Designing a minibinder against a Pseudomonas DUF7693 protein

How do you cover a surface where exposed aromatic and aliphatic side chains lie among charged residues and the polar backbone of a loop? Burying the greasy parts is generally favorable, but any polar group that loses its water needs another partner. That is the problem on this DUF7693 domain-containing protein from an unclassified Pseudomonas.

The target sequence, possibly just one domain of the protein, is: MTTIGSQAVSDASLSARDVYQLFKNVALGLIEVEPLTPQWSEVETGRVIVLLGDYRVTFCKDAGELDHCLSCESPDGQLADINDWPARGTDPLELLSVWERRQMLSALQAASKR

The starting binder, 67 residues long, is: QKKKNKSLKQKLKEMYKEMIESYEELLKELKEAKKNAKDGDEKELYEFAEKQTEKNLEKAIKLLKAA

This is the structural model for those sequences.
């Protein structure tokens, strides 16, 4: 049986490609950021959860900066997290240019409310 | 005396140059990452990111020339 491209890969987790596309769309202004509590600006170092469109994403901040993505959950409940991303270059944030990461950080900061 | 009176047009050109430099650096990193990829899934991910970045770079170059 040659079912290498089976549904199991898609059903088991969000692909890094899917999360990369999500982040790129946020950096380009195509998907809105909605804050949760605590808001992005309220956390200097640690985990912050935000909504990128309908996706629930947990980022790790370090000294106010966007450090890495810990997990991403689709509206359908598919999950990708740091254990699914090998240490070298599959963190979707690492696939973005410096300029794109800066745009994404700006969007996260701007979405912080009162 | 300084460049405090930069026009919006000049600021936009500077942004496009920064985008281009960032995309060029990322492409360099992605090409290296492809060489060192541990399996086909990692390689395909880097190839996908490379293709997307090449498209972004081409667009940024066009925008810089149009500015």
């Amino acid at each position: 049986m040659t079912t290498i491209g089976s549904q199991a890969v898609s059903d088991a987790s969000l692909s890094a490609r899917d999360v990369y596309q999500l982040f790129k769309n946020v950096a380009l202004g195509l998907i809105e950021v909605e804050p949760l509590t605590p808001q992005w600006s309220e956390v200097e170092t640690g985990r912050v959860i935000v909504l990128l469109g309908d996706y629930r994403v947990t980022f790790c901040k370090d000294a106010g900066e966007l450090d890495h993505c810990l997990s991403c959950e689709s509206p359908d409940g598919q999950l990708a997290d740091i254990n699914d991303w090998p240490a070298r270059g599959t963190d979707p944030l690492e696939l973005l240019s410096v300029w794109e990461r800066r745009q994404m950080l700006s969007a996260l900061q701007a979405a912080s409310k009162r | 005396q300084k460049k405090k009176n930069k026009s919006l047009k000049q600021k936009l050109k500077e942004m496009y140059k920064e985008m281009i430099e960032s995309y060029e650096e990322l492409l360099k990193e992605l090409k290296e990452a492809k060489k060192n990829a541990k399996d086909g899934d990692e390689k395909e991910l880097y190839e996908f990111a490379e293709k997307q970045t090449e498209k972004n770079l081409e667009k940024a170059i066009k925008l810089l020339k149009a500015a």

The binder's first helix runs along target residues Leu95 to Arg102, while its second covers Ala16, Arg17, Tyr20, Gln21, Gly89, Thr90 and Leu95. Each variant is made from the best design so far, the incumbent, and compared with it. All structures and binding outcomes here are computed, not measured.

The first variant combines S22D, Y46D and Q52E, and predicted binding is greatly reduced. Binder Asp22 hydrogen-bonds to target Ser97 and the backbone of Val98 and Trp99, which serine only grazed, and binder Glu52 adds a bond to target Gln21. However, Asp46 gives up the tyrosine's packing against target Gly89 and Leu95, and binder Leu26 loses target Leu95 and Leu96. The lost nonpolar contact may outweigh the new bonds.

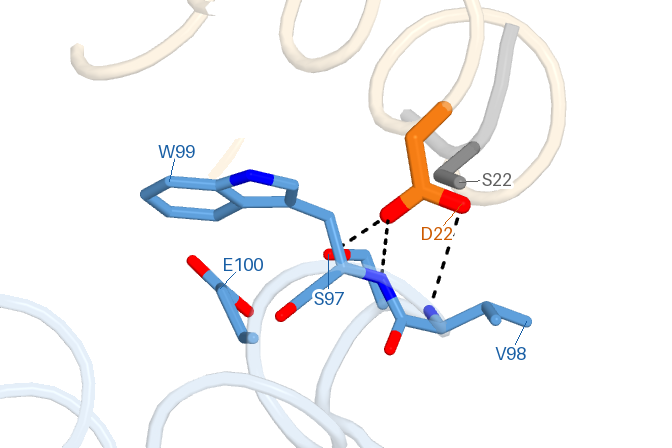
S22D beside target Ser97, Val98 and Trp99, with the old side chain gray, the new one orange and target residues blue. In every panel, a dashed line is a polar contact in that particular model; some don't hold up in repeat predictions, and the text doesn't count them.

Y23F with Q52L is predicted to be very harmful. Binder Phe23 still lies against target Ser97 and Glu100 but has no hydroxyl to bond to the carboxylate. Binder Leu52 keeps target Tyr20 and adds Lys24, so the missing bond is the likelier cause, though neither mutation is tested alone.

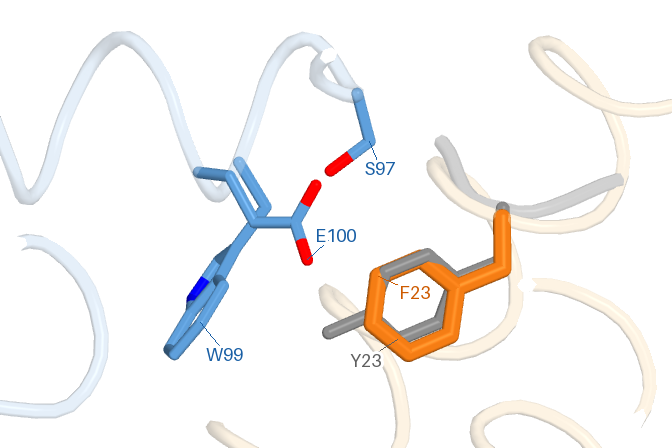
Y23F with target Ser97, Trp99 and Glu100.

For Y23F, Q52R and T53I together, the predicted effect is strongly negative. The binder docks differently: its Phe23 moves from target Ser97 and Glu100 to Val98, its Arg52 bonds to target Tyr20 and the Leu95 backbone, and its Ile53 meets target Gly89. These contacts apparently cannot replace the original arrangement.

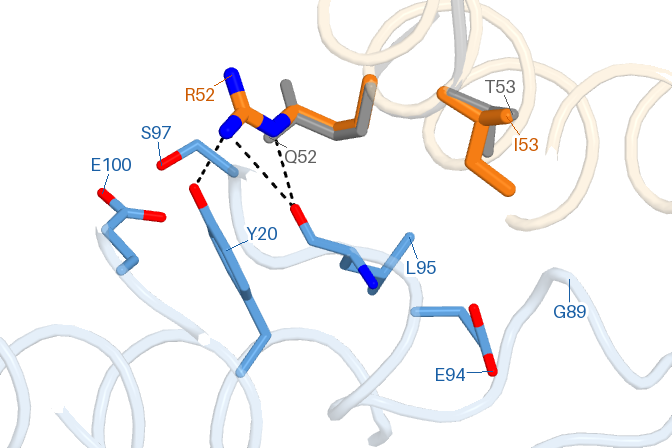
Q52R and T53I near target Tyr20, Gly89 and Leu95, with the old binder laid onto the new pose.

E42A, on the second helix, is predicted to be helpful. The glutamate rested against target Thr90, which alanine only brushes, and binder Ser22 gains packing against target Trp99. Removing a long, charged side chain may let the binder settle more comfortably. This variant becomes the incumbent.

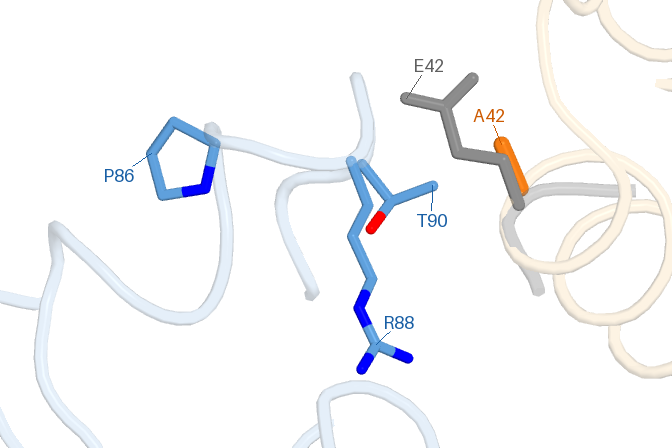
E42A with target Pro86, Arg88 and Thr90.

Pairing E18D with L45A sharply reduces predicted binding, and no reliable bound arrangement emerges. In the incumbent, binder Glu18 only skims target Trp99 and Arg102, whereas binder Leu45 nestles among target Ala16, Arg17, Thr90 and Leu95. Alanine probably leaves that space underfilled.

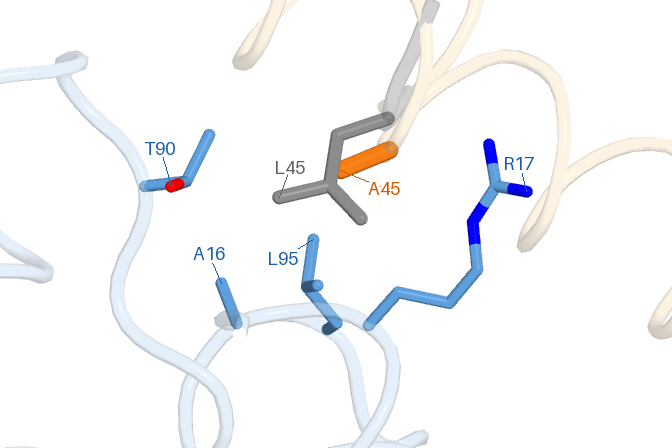
L45A, laid onto the earlier pose, among target Ala16, Arg17, Thr90 and Leu95.

M15I, D41E and L45A have a large negative predicted effect, with the binder's placement uncertain. Binder Met15 had rested on target Trp99, while binder Asp41 had no consistent partner. The recurrence of L45A strengthens the suspicion against it without isolating it.

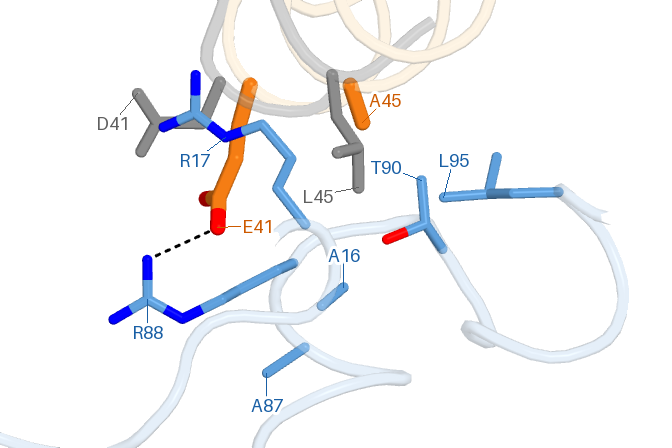
L45A and D41E with target Ala16, Arg17, Arg88, Thr90 and Leu95.

The set M19N, L45W and A49L is predicted to be highly harmful and yields no trustworthy complex. It replaces a methionine lying on target Trp99 with a shorter polar residue and enlarges two side chains that touch target Leu95. Lost packing and crowding are both plausible.

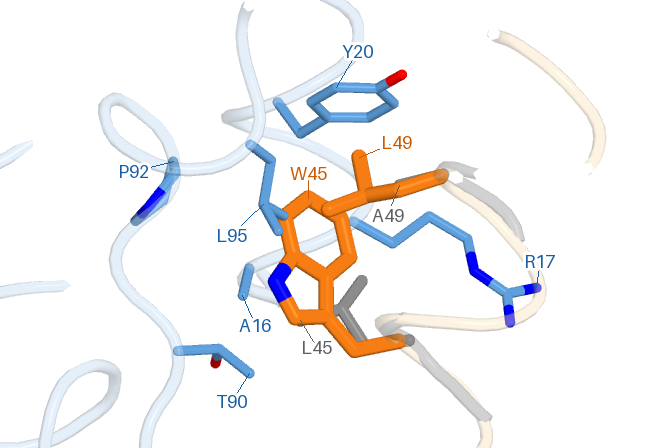
L45W and A49L, laid onto the earlier pose, near target Arg17, Tyr20, Thr90 and Leu95.

With E18D, A42S and L45Y, predicted binding is reduced. Binder Tyr45 keeps the leucine's partners, adds target Pro86 and bonds to the Thr90 backbone. Binder Asp18 forms a salt bridge with target Arg102, and Ser42 stays at the fringe of the interface. These apparent gains do not explain the result, although binder Ser22 does lose its bond to the target's Val98 backbone.

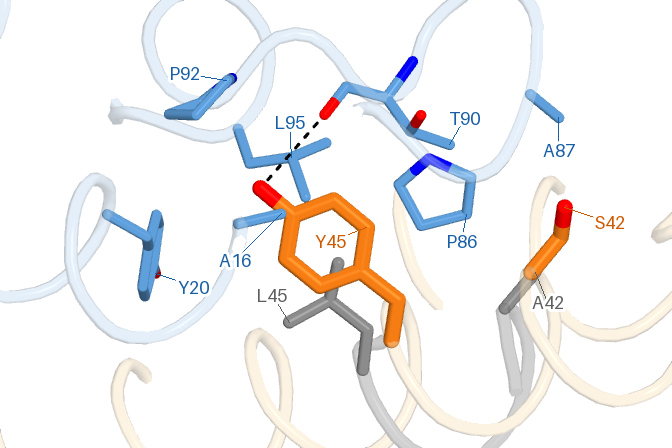
L45Y and A42S with target Ala16, Pro86, Ala87, Thr90 and Leu95.

A49K alone has a strongly negative predicted effect, leaving no dependable docking. Binder Ala49 tucks its methyl group against target Tyr20 and Leu95, where a long, charged lysine probably cannot fit. Tight space would also be consistent with the earlier variant containing A49L.

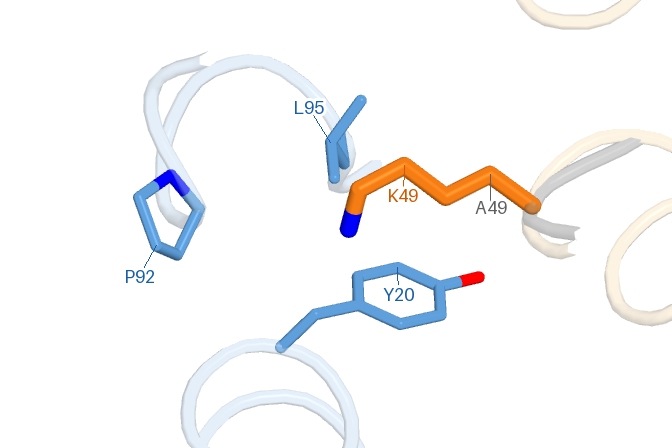
A49K, laid onto the earlier pose, beside target Tyr20, Pro92 and Leu95.

E18I, S22Q and E44D together greatly reduce predicted binding. Binder positions 18 and 44 are marginal contacts before and after. Binder Gln22 touches target Val98 and Trp99 but loses the serine's bonds to their backbone, and binder Met15 comes off that tryptophan. The longer side chain may push the helix away.

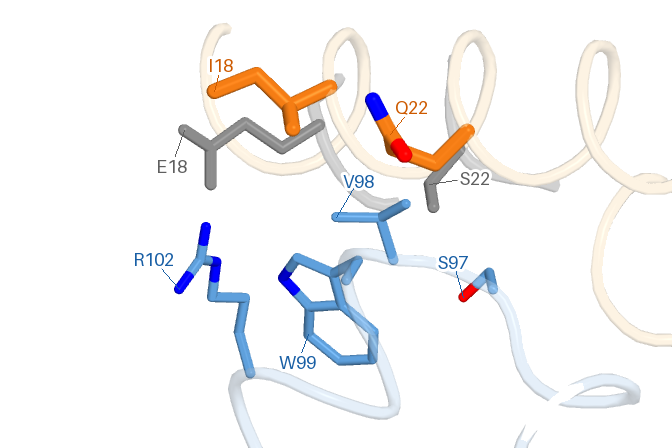
S22Q and E18I with target Val98, Trp99 and Arg102.

Combining Y23V, A42N and Y46I is predicted to be very harmful, and the binder cannot be placed reliably. The incumbent's Tyr23 bonds to target Glu100 and its Tyr46 to the target's Gly89 backbone. Valine and isoleucine offer neither the hydroxyl nor the reach, but blame cannot be divided among the mutations.

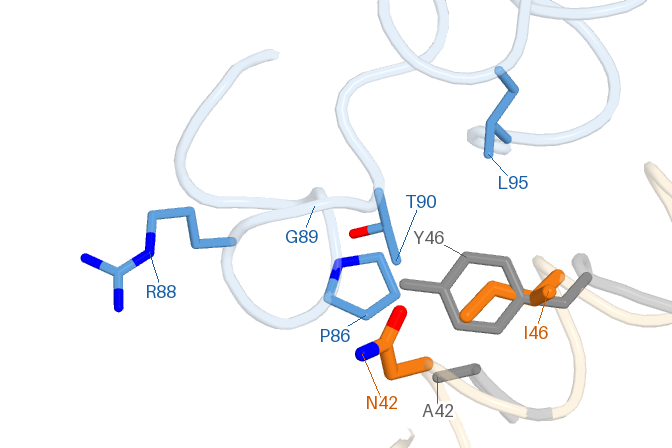
A42N and Y46I with target Pro86, Gly89, Thr90 and Leu95.

For S22T, the predicted effect is severely negative, with no convincing bound structure. Binder Ser22 sits against target Trp99 and bonds to the backbone there and at Val98. Threonine retains the hydroxyl, so its extra methyl group presumably clashes or turns that hydroxyl away. A conservative substitution can be costly in a close fit.

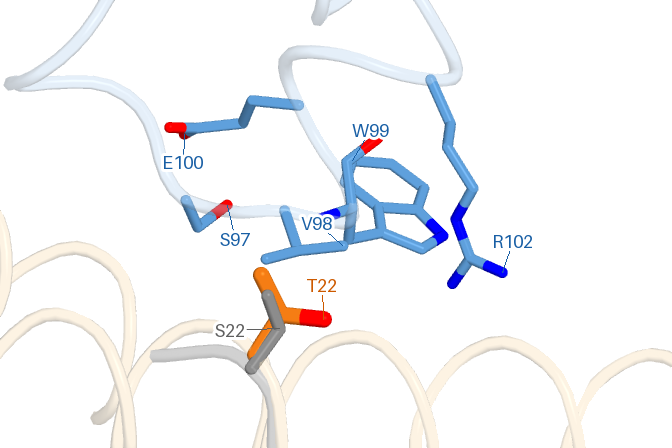
S22T, laid onto the earlier pose, beside target Ser97, Val98 and Trp99.

D39T leaves predicted binding essentially unchanged. This binder loop position makes no lasting target contact with either side chain, which probably explains its tolerance. The incumbent keeps Asp39.

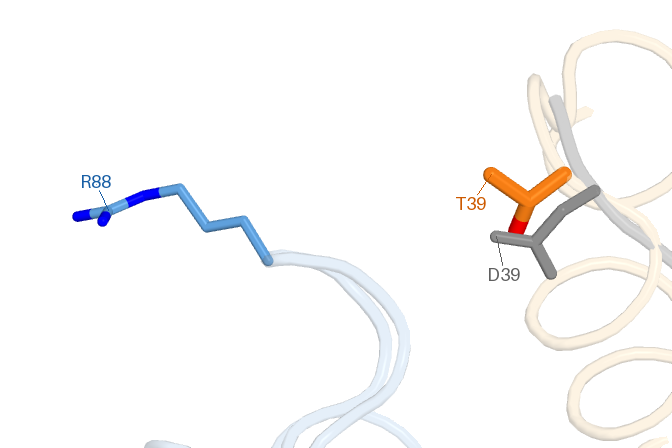
D39T with target Arg88.

L26Q with F48Y improves predicted binding. Like the leucine, binder Gln26 lies against target Leu96 and Ser97, but its amide also bonds to the backbone of Glu94 and Leu95. Binder Tyr48 keeps a ring against target Arg17 and Tyr20 and turns a simple contact with Gln21 into a hydrogen bond. Both seem to satisfy polar groups while preserving most of the packing, though their contributions cannot be separated. Both are carried forward.

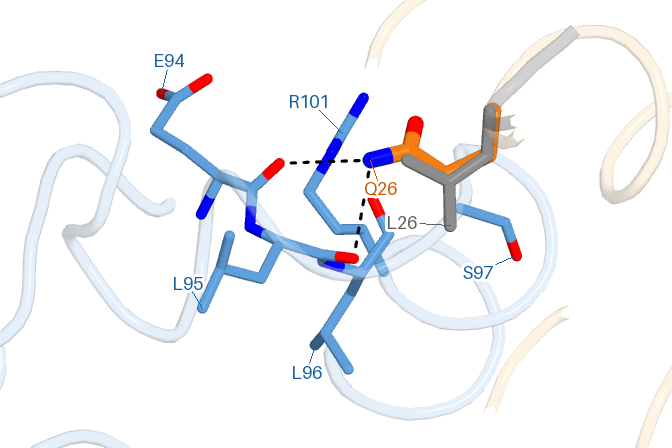
L26Q with target Glu94, Leu95, Leu96 and Ser97.

Y23R is predicted to be strongly harmful and gives no reliable binding mode. Arginine might look like a natural partner for target Glu100, but binder Tyr23 both bonds to that residue and lays a ring against it and Ser97. A flexible cation apparently cannot do both jobs.

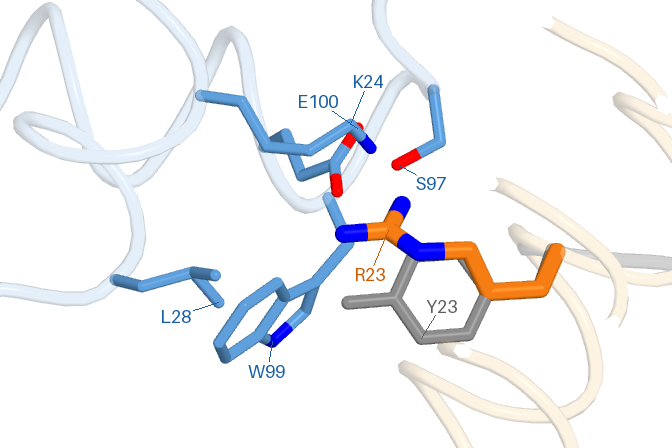
Y23R, laid onto the earlier pose, near target Lys24, Ser97 and Glu100.

The predicted effect of A42T, Y46F and N56S is positive, and all three enter the incumbent. Binder Thr42 remains a glancing contact, Phe46 covers target Gly89, Thr90 and Leu95 as tyrosine did, and binder Ser56 keeps the bond to target Lys24 that asparagine was making by this stage. Binder Asp41 loses its contact with target Pro86. Nothing here clearly explains the gain.

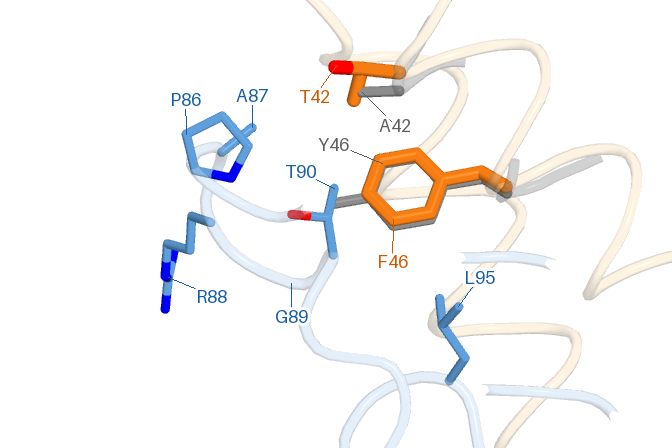
Y46F and A42T with target Ala87, Gly89, Thr90 and Leu95.

With M15L, M19W and F46M, predicted binding is greatly reduced. Binder Leu15 no longer holds target Trp99, though binder Trp19 still touches it, and Met46 loses the ring's contact with target Gly89. A new contact between binder Gln52 and target Lys24 apparently does not compensate.

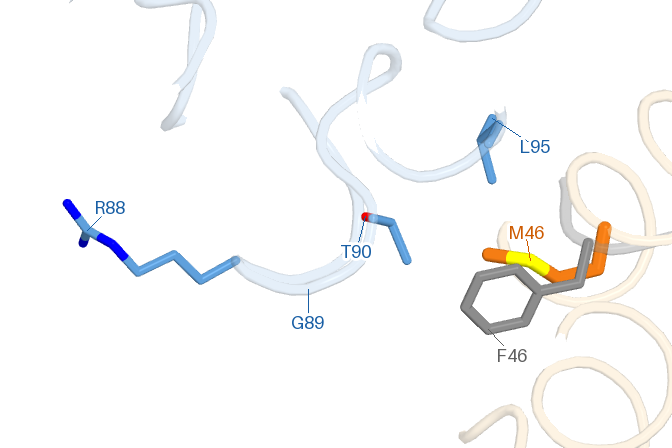
F46M with target Gly89, Thr90 and Leu95.

The best design carries L26Q, E42T (by way of alanine), Y46F, F48Y and N56S. Its predicted binding is greatly improved over the start, and its interface is modelled with confidence. Its sequence is: QKKKNKSLKQKLKEMYKEMIESYEEQLKELKEAKKNAKDGDTKELFEYAEKQTEKSLEKAIKLLKAA

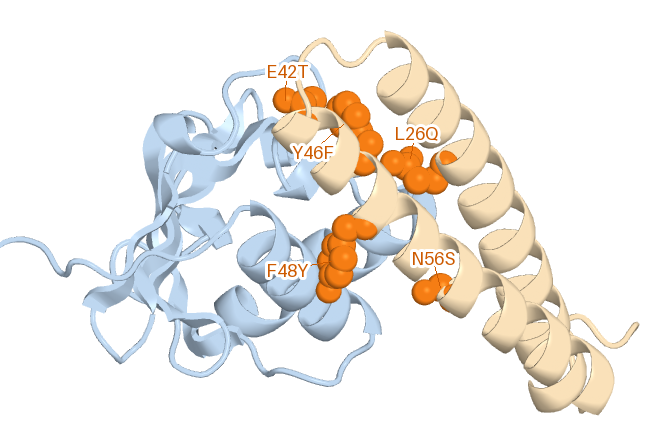
The final complex, with the target pale blue, the binder pale orange and side chains that differ from the start as orange spheres.

On the binder's first helix, the predictions favor precisely placed polar groups: a small Ser22 against the target's Val98 and Trp99 backbone, Tyr23 with both ring and hydroxyl at target Glu100, and Gln26 reaching the target's Glu94 and Leu95 backbone. Binder Met15 and Met19 supply flexible nonpolar cover for target Trp99.

On the second helix, they favor well-sized hydrophobic residues around target Leu95: leucine at 45, an aromatic ring at 46 and a small alanine at 49. Around this core, binder Tyr48 and Ser56 bond to target Gln21 and Lys24, and binder Glu18 and Glu44 pair with target Arg102 and Arg17. The predictions argue most directly against enlarging binder position 22, putting arginine at 23 or lysine at 49, and keeping glutamate at 42. Less directly, because those mutations came in groups, they discourage removing the hydroxyl at 23, resizing Leu45 and giving up the ring at 46.